An aspartate on a loop, flanked by helices and strands, marks the site where an antibody Fv meets its target, an HTH arsR-type domain-containing protein from Pseudomonadota. Every structure and binding effect here is computed, not measured.

Target sequence: MDEIFSKCDEATKFLKSFSNQNRLIILCCILDQKRNVTEITQLTGLPQASVSNQLALLRENKLIDCEKRHRERLYYIADPRVLEIMQLLHKFFCQ

Starting antibody: VH: QVQLVQSGAEVKKPGASVKVSCKASGYTFTKYFIHWVRQAPGQGLEWMGRIYNKNGLTKYAPRLQDRVTMTRDTSTSTVYMELSSLRSEDTAVYYCARSKPDIGYWFDYWGQGTTVTVSS VL: DVVMTQSPLSLPVTLGQPASISCKSSQSLEMIRGRNLLNWFQQRPGQSPRRLIYEASNRDSGVPDRFSGSGSGTDFTLKISRVEAEDVGVYYCMQYIQTPATFGQGTRLEIK

In silico complex, binder last:
Amino acid sequence: MDEIFSKCDEATKFLKSFSNQNRLIILCCILDQKRNVTEITQLTGLPQASVSNQLALLRENKLIDCEKRHRERLYYIADPRVLEIMQLLHKFFCQ
Amino acid sequence: QVQLVQSGAEVKKPGASVKVSCKASGYTFTKYFIHWVRQAPGQGLEWMGRIYNKNGLTKYAPRLQDRVTMTRDTSTSTVYMELSSLRSEDTAVYYCARSKPDIGYWFDYWGQGTTVTVSS
Amino acid sequence: DVVMTQSPLSLPVTLGQPASISCKSSQSLEMIRGRNLLNWFQQRPGQSPRRLIYEASNRDSGVPDRFSGSGSGTDFTLKISRVEAEDVGVYYCMQYIQTPATFGQGTRLEIK
């Protein structure tokens, strides 16, 4: 109880990252492979500018990161709590 | 039941083209990629490329990108792989396999394989 | 490209004895905490590959529990606790952390 109260602001900020359909779909795209913006755009069907903006927001909040490979950036989930949340959502809604 | 059924064996001469089909059933075709993997006689497995069935977008192995074309027909849930300018080293069994962007779905099902023989 | 190296390439085993196959990658296959994007496949004579293990250690449905996968990062192992006659075939590891997906050379398991 006491520990959750002291962390409620942090927990709320973390959970807000998942309250956007486009961000959820983008996170799904990198569950199984590191992917560049072009591949994520292909999978989501969203405009590339929108994908790029959402990736920037997720990276700014340290939920994802990227690594450079030759002339492209490969995005991946950097916070293991994101994986846990996505797995729970899959269990709840994709069963 | 998930199934990937491929077209029959082909015998071709050097310089010709071959087109192999992979018909999917038992799942939502448009949620998956189909990948093509080939195996020369007595050799290991080589990834050739993949197609996203929802929109038809492809990515090919750099070694083959000048000669391989993949397409799909969503109305028949079928993917096609065409390899042009055939050489004797293209003699192989060609497999299709599926994946999707989720946990546990990389190559969980494979087609039965299609033997392509390239000889003079 | 990620290079996958298997050893041994040929593995004669006495029926009922254990078998162990090593797979090493040229770079880490660890995506995030505990997730290693490496699968193991079995190819019986004259058949297409069949997936045995996904994400290094998760056994597929219908795969006997004598098969187990372990390892992380760049070093992975497939073990068969007691080899049976039906286990004859070639075993491949594959990484899919990035494109192109790449396979080990294969390990041919035979009953001696």
């Amino acid at each position: 109880m006491d520990e959750i109260f002291s962390k409620c602001d942090e927990a709320t900020k973390f959970l807000k990252s998942f309250s956007n359909q486009n961000r959820l779909i983008i996170l799904c795209c990198i569950l199984d492979q590191k992917r560049n913006v072009t591949e994520i755009t292909q999978l989501t069907g969203l405009p590339q500018a929108s994908v790029s903006n959402q990736l920037a927001l997720l990276r700014e909040n340290k939920l994802i990161d990227c690594e450079k490979r030759h002339r492209e950036r490969l995005y991946y989930i950097a916070d293991p709590r994101v994986l846990e949340i996505m797995q729970l959502l899959h269990k709840f809604f994709c069963q | 039941q998930v199934q990937l059924v491929q077209s029959g064996a082909e015998v071709k001469k050097p310089g010709a083209s071959v087109k192999v089909s992979c018909k999917a059933s038992g799942y939502t075709f448009t949620k998956y990629f189909i990948h093509w993997v080939r195996q020369a006689p007595g050799q290991g497995l080589e990834w050739m490329g993949r197609i996203y069935n929802k929109n038809g977008l492809t990515k090919y192995a750099p070694r083959l990108q000048d000669r391989v074309t993949m397409t799909r027909d969503t109305s028949t849930s079928t993917v096609y792989m065409e390899l042009s300018s055939l050489r004797s080293e293209d003699t192989a069994v060609y497999y299709c396999a599926r994946s999707k962007p989720d946990i546990g779905y990389w190559f969980d099902y494979w087609g039965q394989g299609t033997t392509v023989t390239v000889s003079s | 490209d990620v290079v996958m190296t298997q050893s041994p390439l040929s593995l004669p085993v006495t029926l009922g004895q254990p078998a162990s196959i090593s797979c090493k990658s040229s770079q880490s296959l660890e995506m995030i905490r505990g997730r290693n994007l490496l699968n193991w496949f079995q190819q019986r004579p004259g058949q297409s590959p069949r997936r045995l293990i996904y994400e290094a250690s998760n056994r597929d449905s219908g795969v006997p529990d004598r098969f187990s996968g372990s390892g992380s990062g760049t070093d992975f192992t497939l073990k068969i606790s007691r080899v049976e006659a039906e286990d004859v075939g070639v075993y491949y590891c594959m990484q899919y952390i990035q494109t192109p997906a790449t396979f080990g050379q294969g390990t041919r398991l035979e009953i001696k």

That aspartate is target D32. Antibody residues carry HC for heavy chain or LC for light chain, and are numbered sequentially along each.

HC P101, in CDR-H3, only grazes target C28, C29 and D32. Does HC P101L impair binding? No, predicted binding improves, and this mutant becomes the running best. Leucine rests against target C29, probably reaching nonpolar surface that proline cannot, although HC D102 loses its hydrogen bond to target H90.

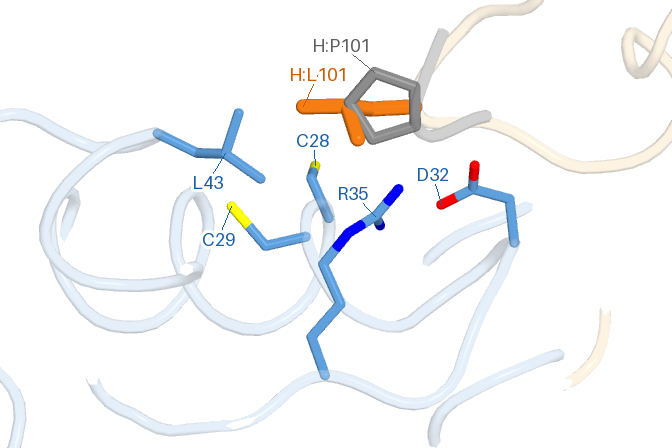
HC P101L, with the old side chain gray, the new one orange, and target residues including C28, C29 and D32 blue. The close-ups each come from a single predicted structure, whose polar contacts are dashed; the text goes by what most predictions agree on, which may be fewer bonds.

HC D102 still touches target H90, while LC I97 in CDR-L3 holds target K34 through packing and a backbone hydrogen bond. Does HC D102Y with LC I97Y make the association less stable? Yes, the modelled association weakens, so neither is kept. The HC tyrosine spreads over target L31, Q87 and H90. The LC tyrosine hydrogen-bonds to target K34 but loses the backbone pairing, one possible cost.

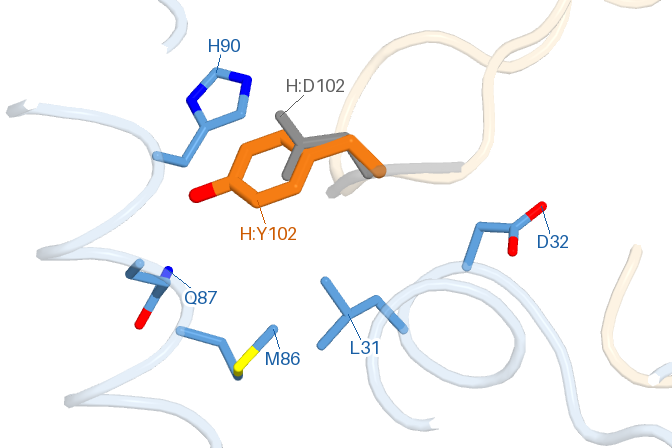
HC D102Y beside target L31, Q87 and H90.

HC W106, in CDR-H3, lies against target D32 and Q33 and hydrogen-bonds to the aspartate. Does HC W106D reduce affinity? Yes, predicted affinity falls sharply, and tryptophan stays. No reliable pose emerges, plausibly because a broad ring gives way to a negative charge facing another.

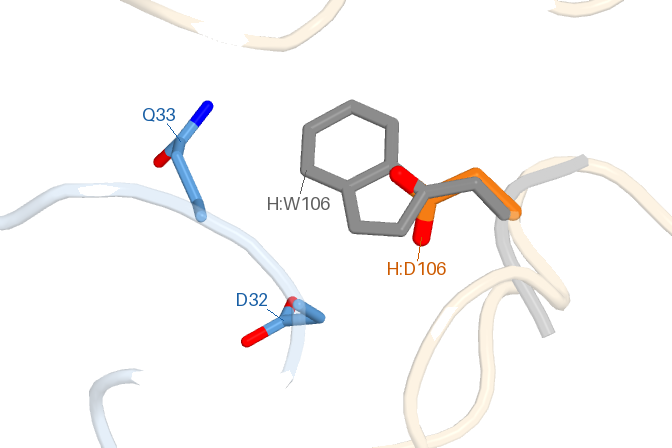
HC W106D laid onto the earlier design's pose, with target D32 and Q33.

HC L57, in CDR-H2, touches target Q42 and L43, and LC I97 holds target K34. Which binds more tightly, the running best or a mutant with HC L57S and LC I97L? The mutant is predicted to, and both mutations carry forward. LC L97 preserves the old contacts. Serine touches only target Q42, perhaps making room for HC N55, which gains a hydrogen bond to the target L43 backbone.

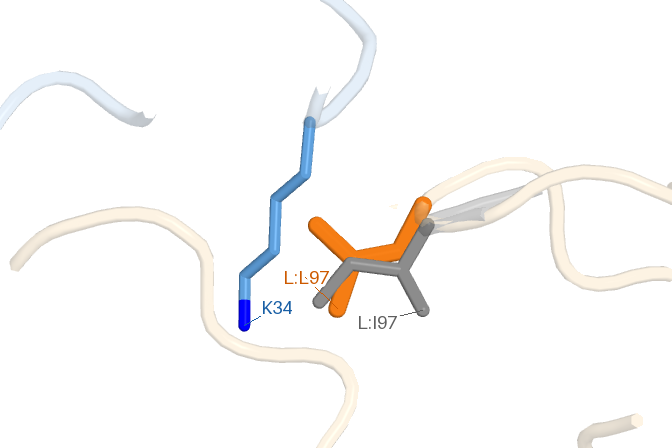
LC I97L beside target K34.

With HC S57 against target Q42, what is the expected effect of HC S57L? Binding is expected to diminish greatly, so serine stays. Leucine regains target L43, but HC N55 loses its bond there. This reversal isolates the position and suggests that the hydrogen bond outweighs the extra packing.

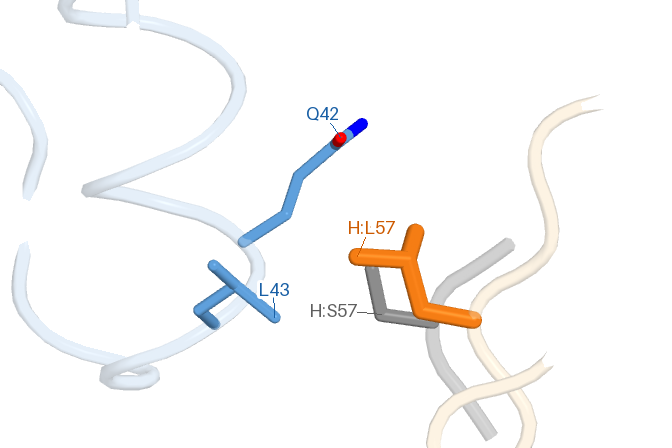
HC S57L beside target Q42 and L43.

LC M31, in CDR-L1, touches target Q33 and Y76, and LC L97 lies against target K34. Would LC M31Y with LC L97G make binding worse or better? Worse, by prediction, and both are dropped. Tyrosine hydrogen-bonds to the backbone of target I30 and I77 and contacts target D32, K34 and Y76. Glycine keeps the backbone bond but gives up packing, which may offset those gains.

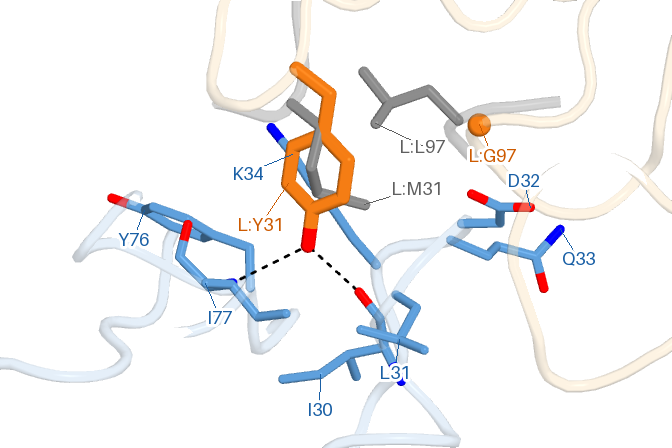
LC M31Y and LC L97G with target I30, K34, Y76 and I77.

HC W106 covers target D32 in the running best. Does HC W106R impair binding? Yes, predicted binding is severely impaired, and the mutation is discarded. The mutant has no dependable pose. Since either charge fares badly here, the ring's shape probably matters more than charge pairing.

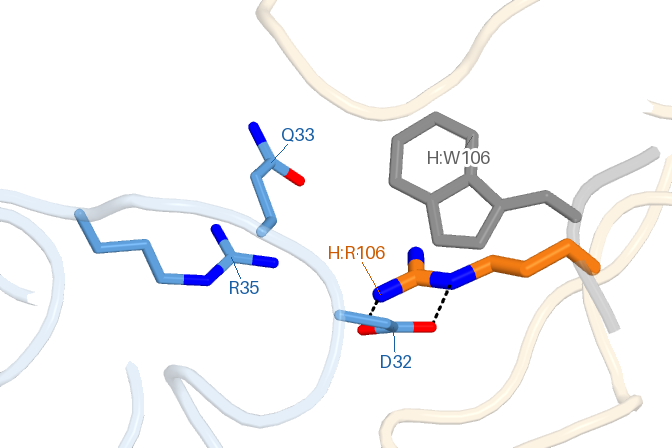
HC W106R beside target D32, Q33 and R35.

HC R50, in CDR-H2, forms a salt bridge with target E39 near the like-charged target R35, and LC M31 touches target Q33 and Y76. Does HC R50G with LC M31L destabilize the association? Yes, it is computed to be far less stable, and the running best stands. Glycine makes no lasting contact, while leucine shifts to target K34. The missing salt bridge is a likely cause, though not tested alone.

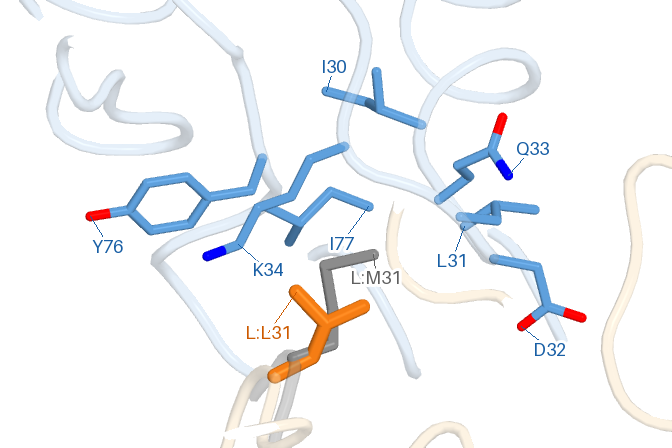
LC M31L with target Q33, K34 and Y76.

LC I32, in CDR-L1, lies across target I77, A78 and P80. Does LC I32A reduce affinity? No, predicted affinity rises, and alanine joins the running best. It touches only target P80, while LC M31 now reaches target I77. A smaller side chain may let the loop settle more comfortably.

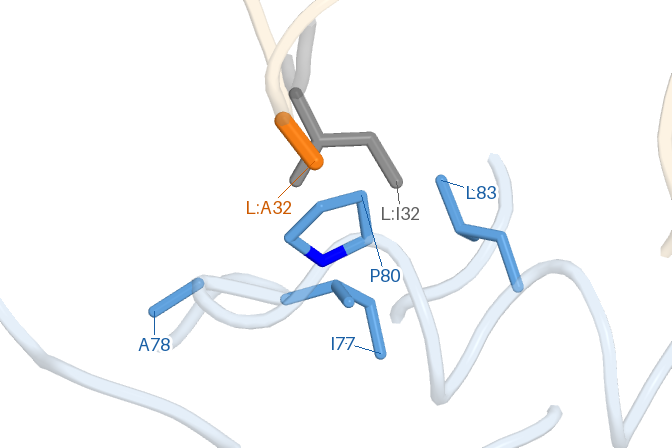
LC I32A beside target I77, A78 and P80.

HC F33, in CDR-H1, rests on target L43, and HC L101 on target C29. Compare HC F33L plus HC L101N with the running best: which binds more tightly? The running best, by a wide predicted margin, so it stays. The mutant cannot be placed with confidence. Shrinking one nonpolar side chain and making another polar could each undermine this patch.

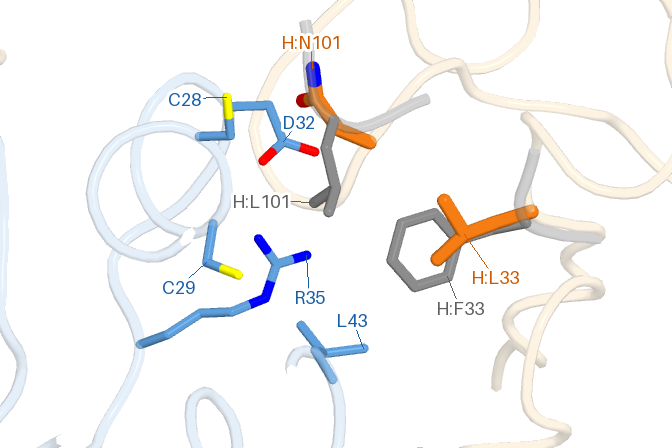
HC L101N and HC F33L laid onto the earlier design's pose, with target C29 and L43.

In CDR-L1, LC M31 touches target Q33, Y76 and I77, and LC L37 touches target D32. Briefly, what should LC M31F with LC L37Y do? The pair is expected to diminish binding greatly and is not kept. No trustworthy pose results; the two rigid rings may crowd the target loop.

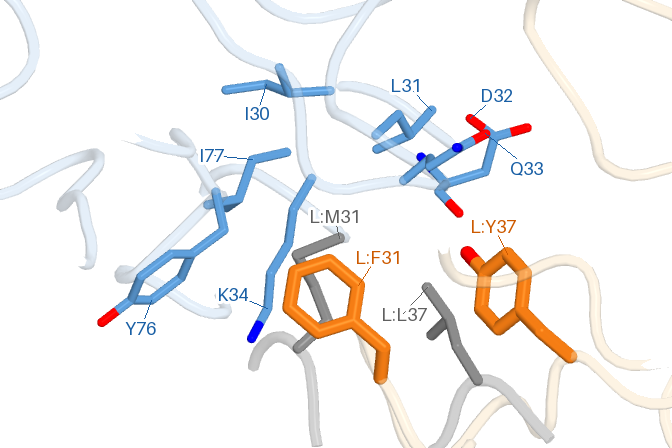
LC M31F and LC L37Y with target D32, Q33, Y76 and I77.

In CDR-L3, LC L97 holds target K34, and LC Q98 hydrogen-bonds to target R69. Hypothetically, would LC L97Q with LC Q98E make binding worse or better? Better in the model, and both carry forward. Glutamine retains the contacts with target K34. Glutamate forms a salt bridge with target R69 and touches target L74, plausibly outweighing repulsion from target E67. Credit is uncertain, since CDR-L1 also adjusts: LC Q27 bonds to target R69, LC M31 trades its contacts for target K34, and LC A32 meets target A78.

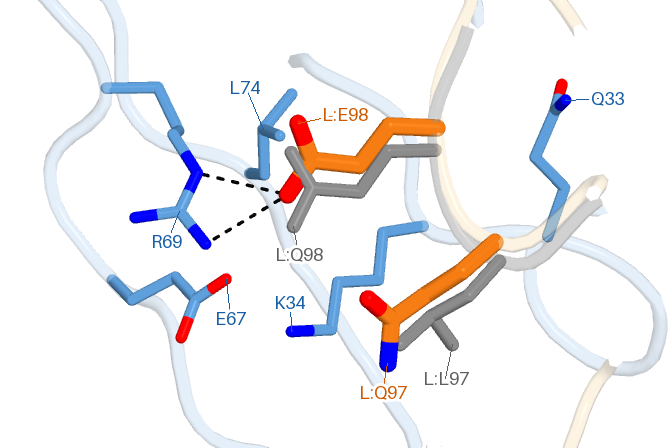
LC Q98E and LC L97Q with target K34, E67, R69 and L74.

HC D102 touches target H90, and LC E98 engages target R69 and L74. Does HC D102F with LC E98D impair binding? Yes, predicted binding suffers, and neither is retained. Phenylalanine covers target L31, M86, Q87 and H90. The shorter aspartate keeps the salt bridge but loses its packing. Either that loss or the new ring could be responsible.

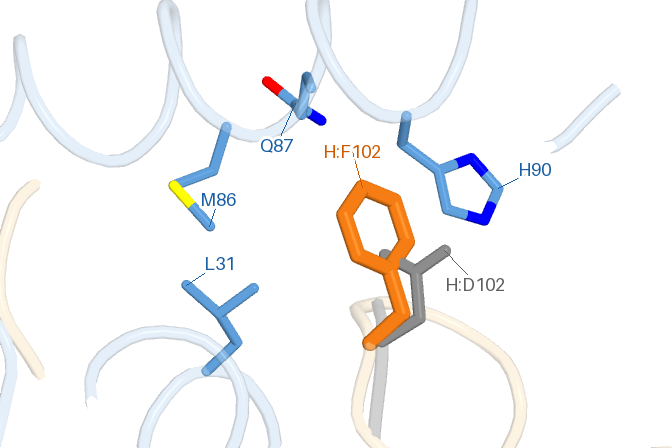
HC D102F beside target L31, M86, Q87 and H90.

HC R50 pairs with target E39, and HC W106 covers target D32 and Q33. Does HC R50M with HC W106T make the association less stable? Yes, modelled stability drops steeply, so both originals stay. Methionine only brushes target Q33 and R35, threonine finds no steady partner, and LC Y96 loses its backbone bond to target Q33. New CDR-H2 contacts with target E39 and Q42 apparently cannot compensate.

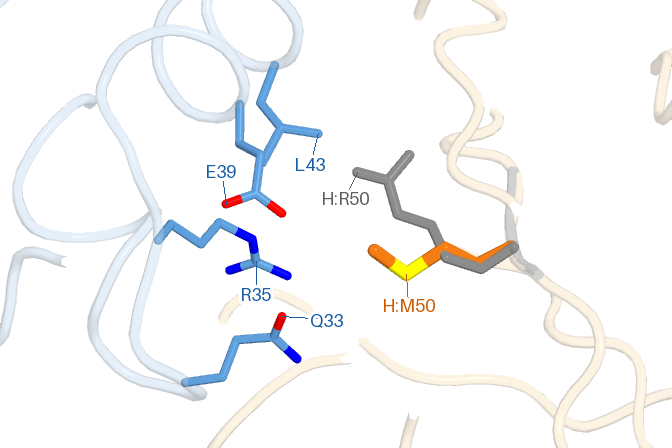
HC R50M with target Q33, R35 and E39.

LC A32 touches target A78, and LC Q97 holds target K34. Does LC A32L with LC Q97M reduce affinity? Yes, computed affinity decreases, and the pair is set aside. Methionine preserves glutamine's contacts, leucine spreads across target I77 through P80, and HC K59 loses a salt bridge to target E39. The added bulk may shift the antibody.

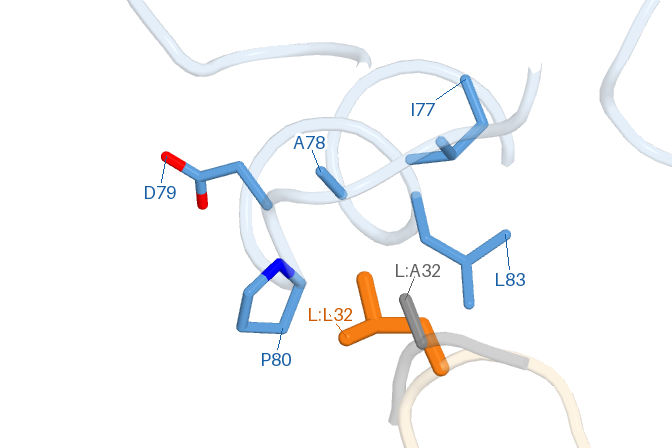
LC A32L beside target I77, A78, D79 and P80.

HC R50 bridges to target E39, and LC M31 leans on target K34. Which binds more tightly, the running best or HC R50Q with LC M31D? The running best is predicted to, by far, and is retained. Both new side chains scarcely reach the target. Target D32 gains bonds to HC G104 and LC R35, but loses its bond to HC W106 and nears the like-charged LC E55. The lost bridge and this rearrangement may both contribute.

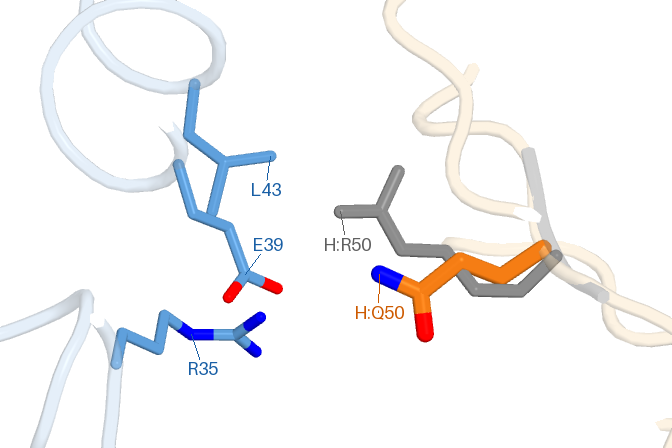
HC R50Q with target R35, E39 and L43.

The best design overall carries HC L57S, HC P101L, LC I32A, LC I97Q and LC Q98E. It has a confidently modelled interface and is predicted to bind far better than the start.

Final antibody: VH: QVQLVQSGAEVKKPGASVKVSCKASGYTFTKYFIHWVRQAPGQGLEWMGRIYNKNGSTKYAPRLQDRVTMTRDTSTSTVYMELSSLRSEDTAVYYCARSKLDIGYWFDYWGQGTTVTVSS VL: DVVMTQSPLSLPVTLGQPASISCKSSQSLEMARGRNLLNWFQQRPGQSPRRLIYEASNRDSGVPDRFSGSGSGTDFTLKISRVEAEDVGVYYCMQYQETPATFGQGTRLEIK

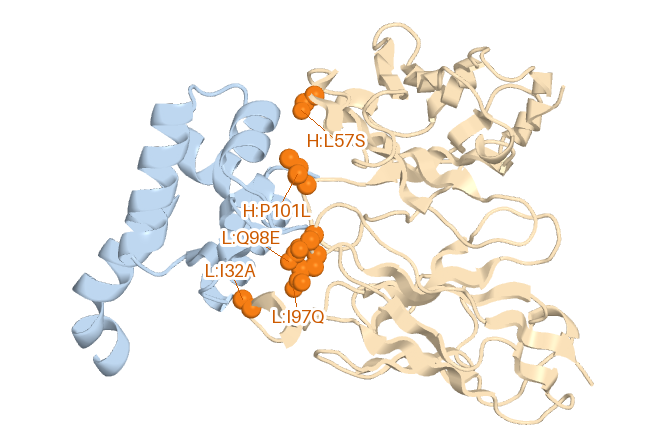
The final complex, with the target pale blue, the antibody pale orange, and side chains that differ from the start as orange spheres.

What does this target want? The predictions favor tryptophan at HC 106 over target D32, and nonpolar HC F33 and HC L101 against target L43 and C29. They also favor HC R50 facing target E39 and LC E98 facing target R69, although these two and HC F33 change only alongside other mutations. Small side chains suit HC 57 and LC 32, while flexible LC M31 and LC Q97 fit against target K34, with the backbone pairing at LC 97 intact.

They disfavor either charge at HC 106 and, on the evidence of paired mutations, aromatic rings at HC 102 or LC 31. Avoid adding bulk merely to touch more of the target, which often accompanies weaker predicted binding here.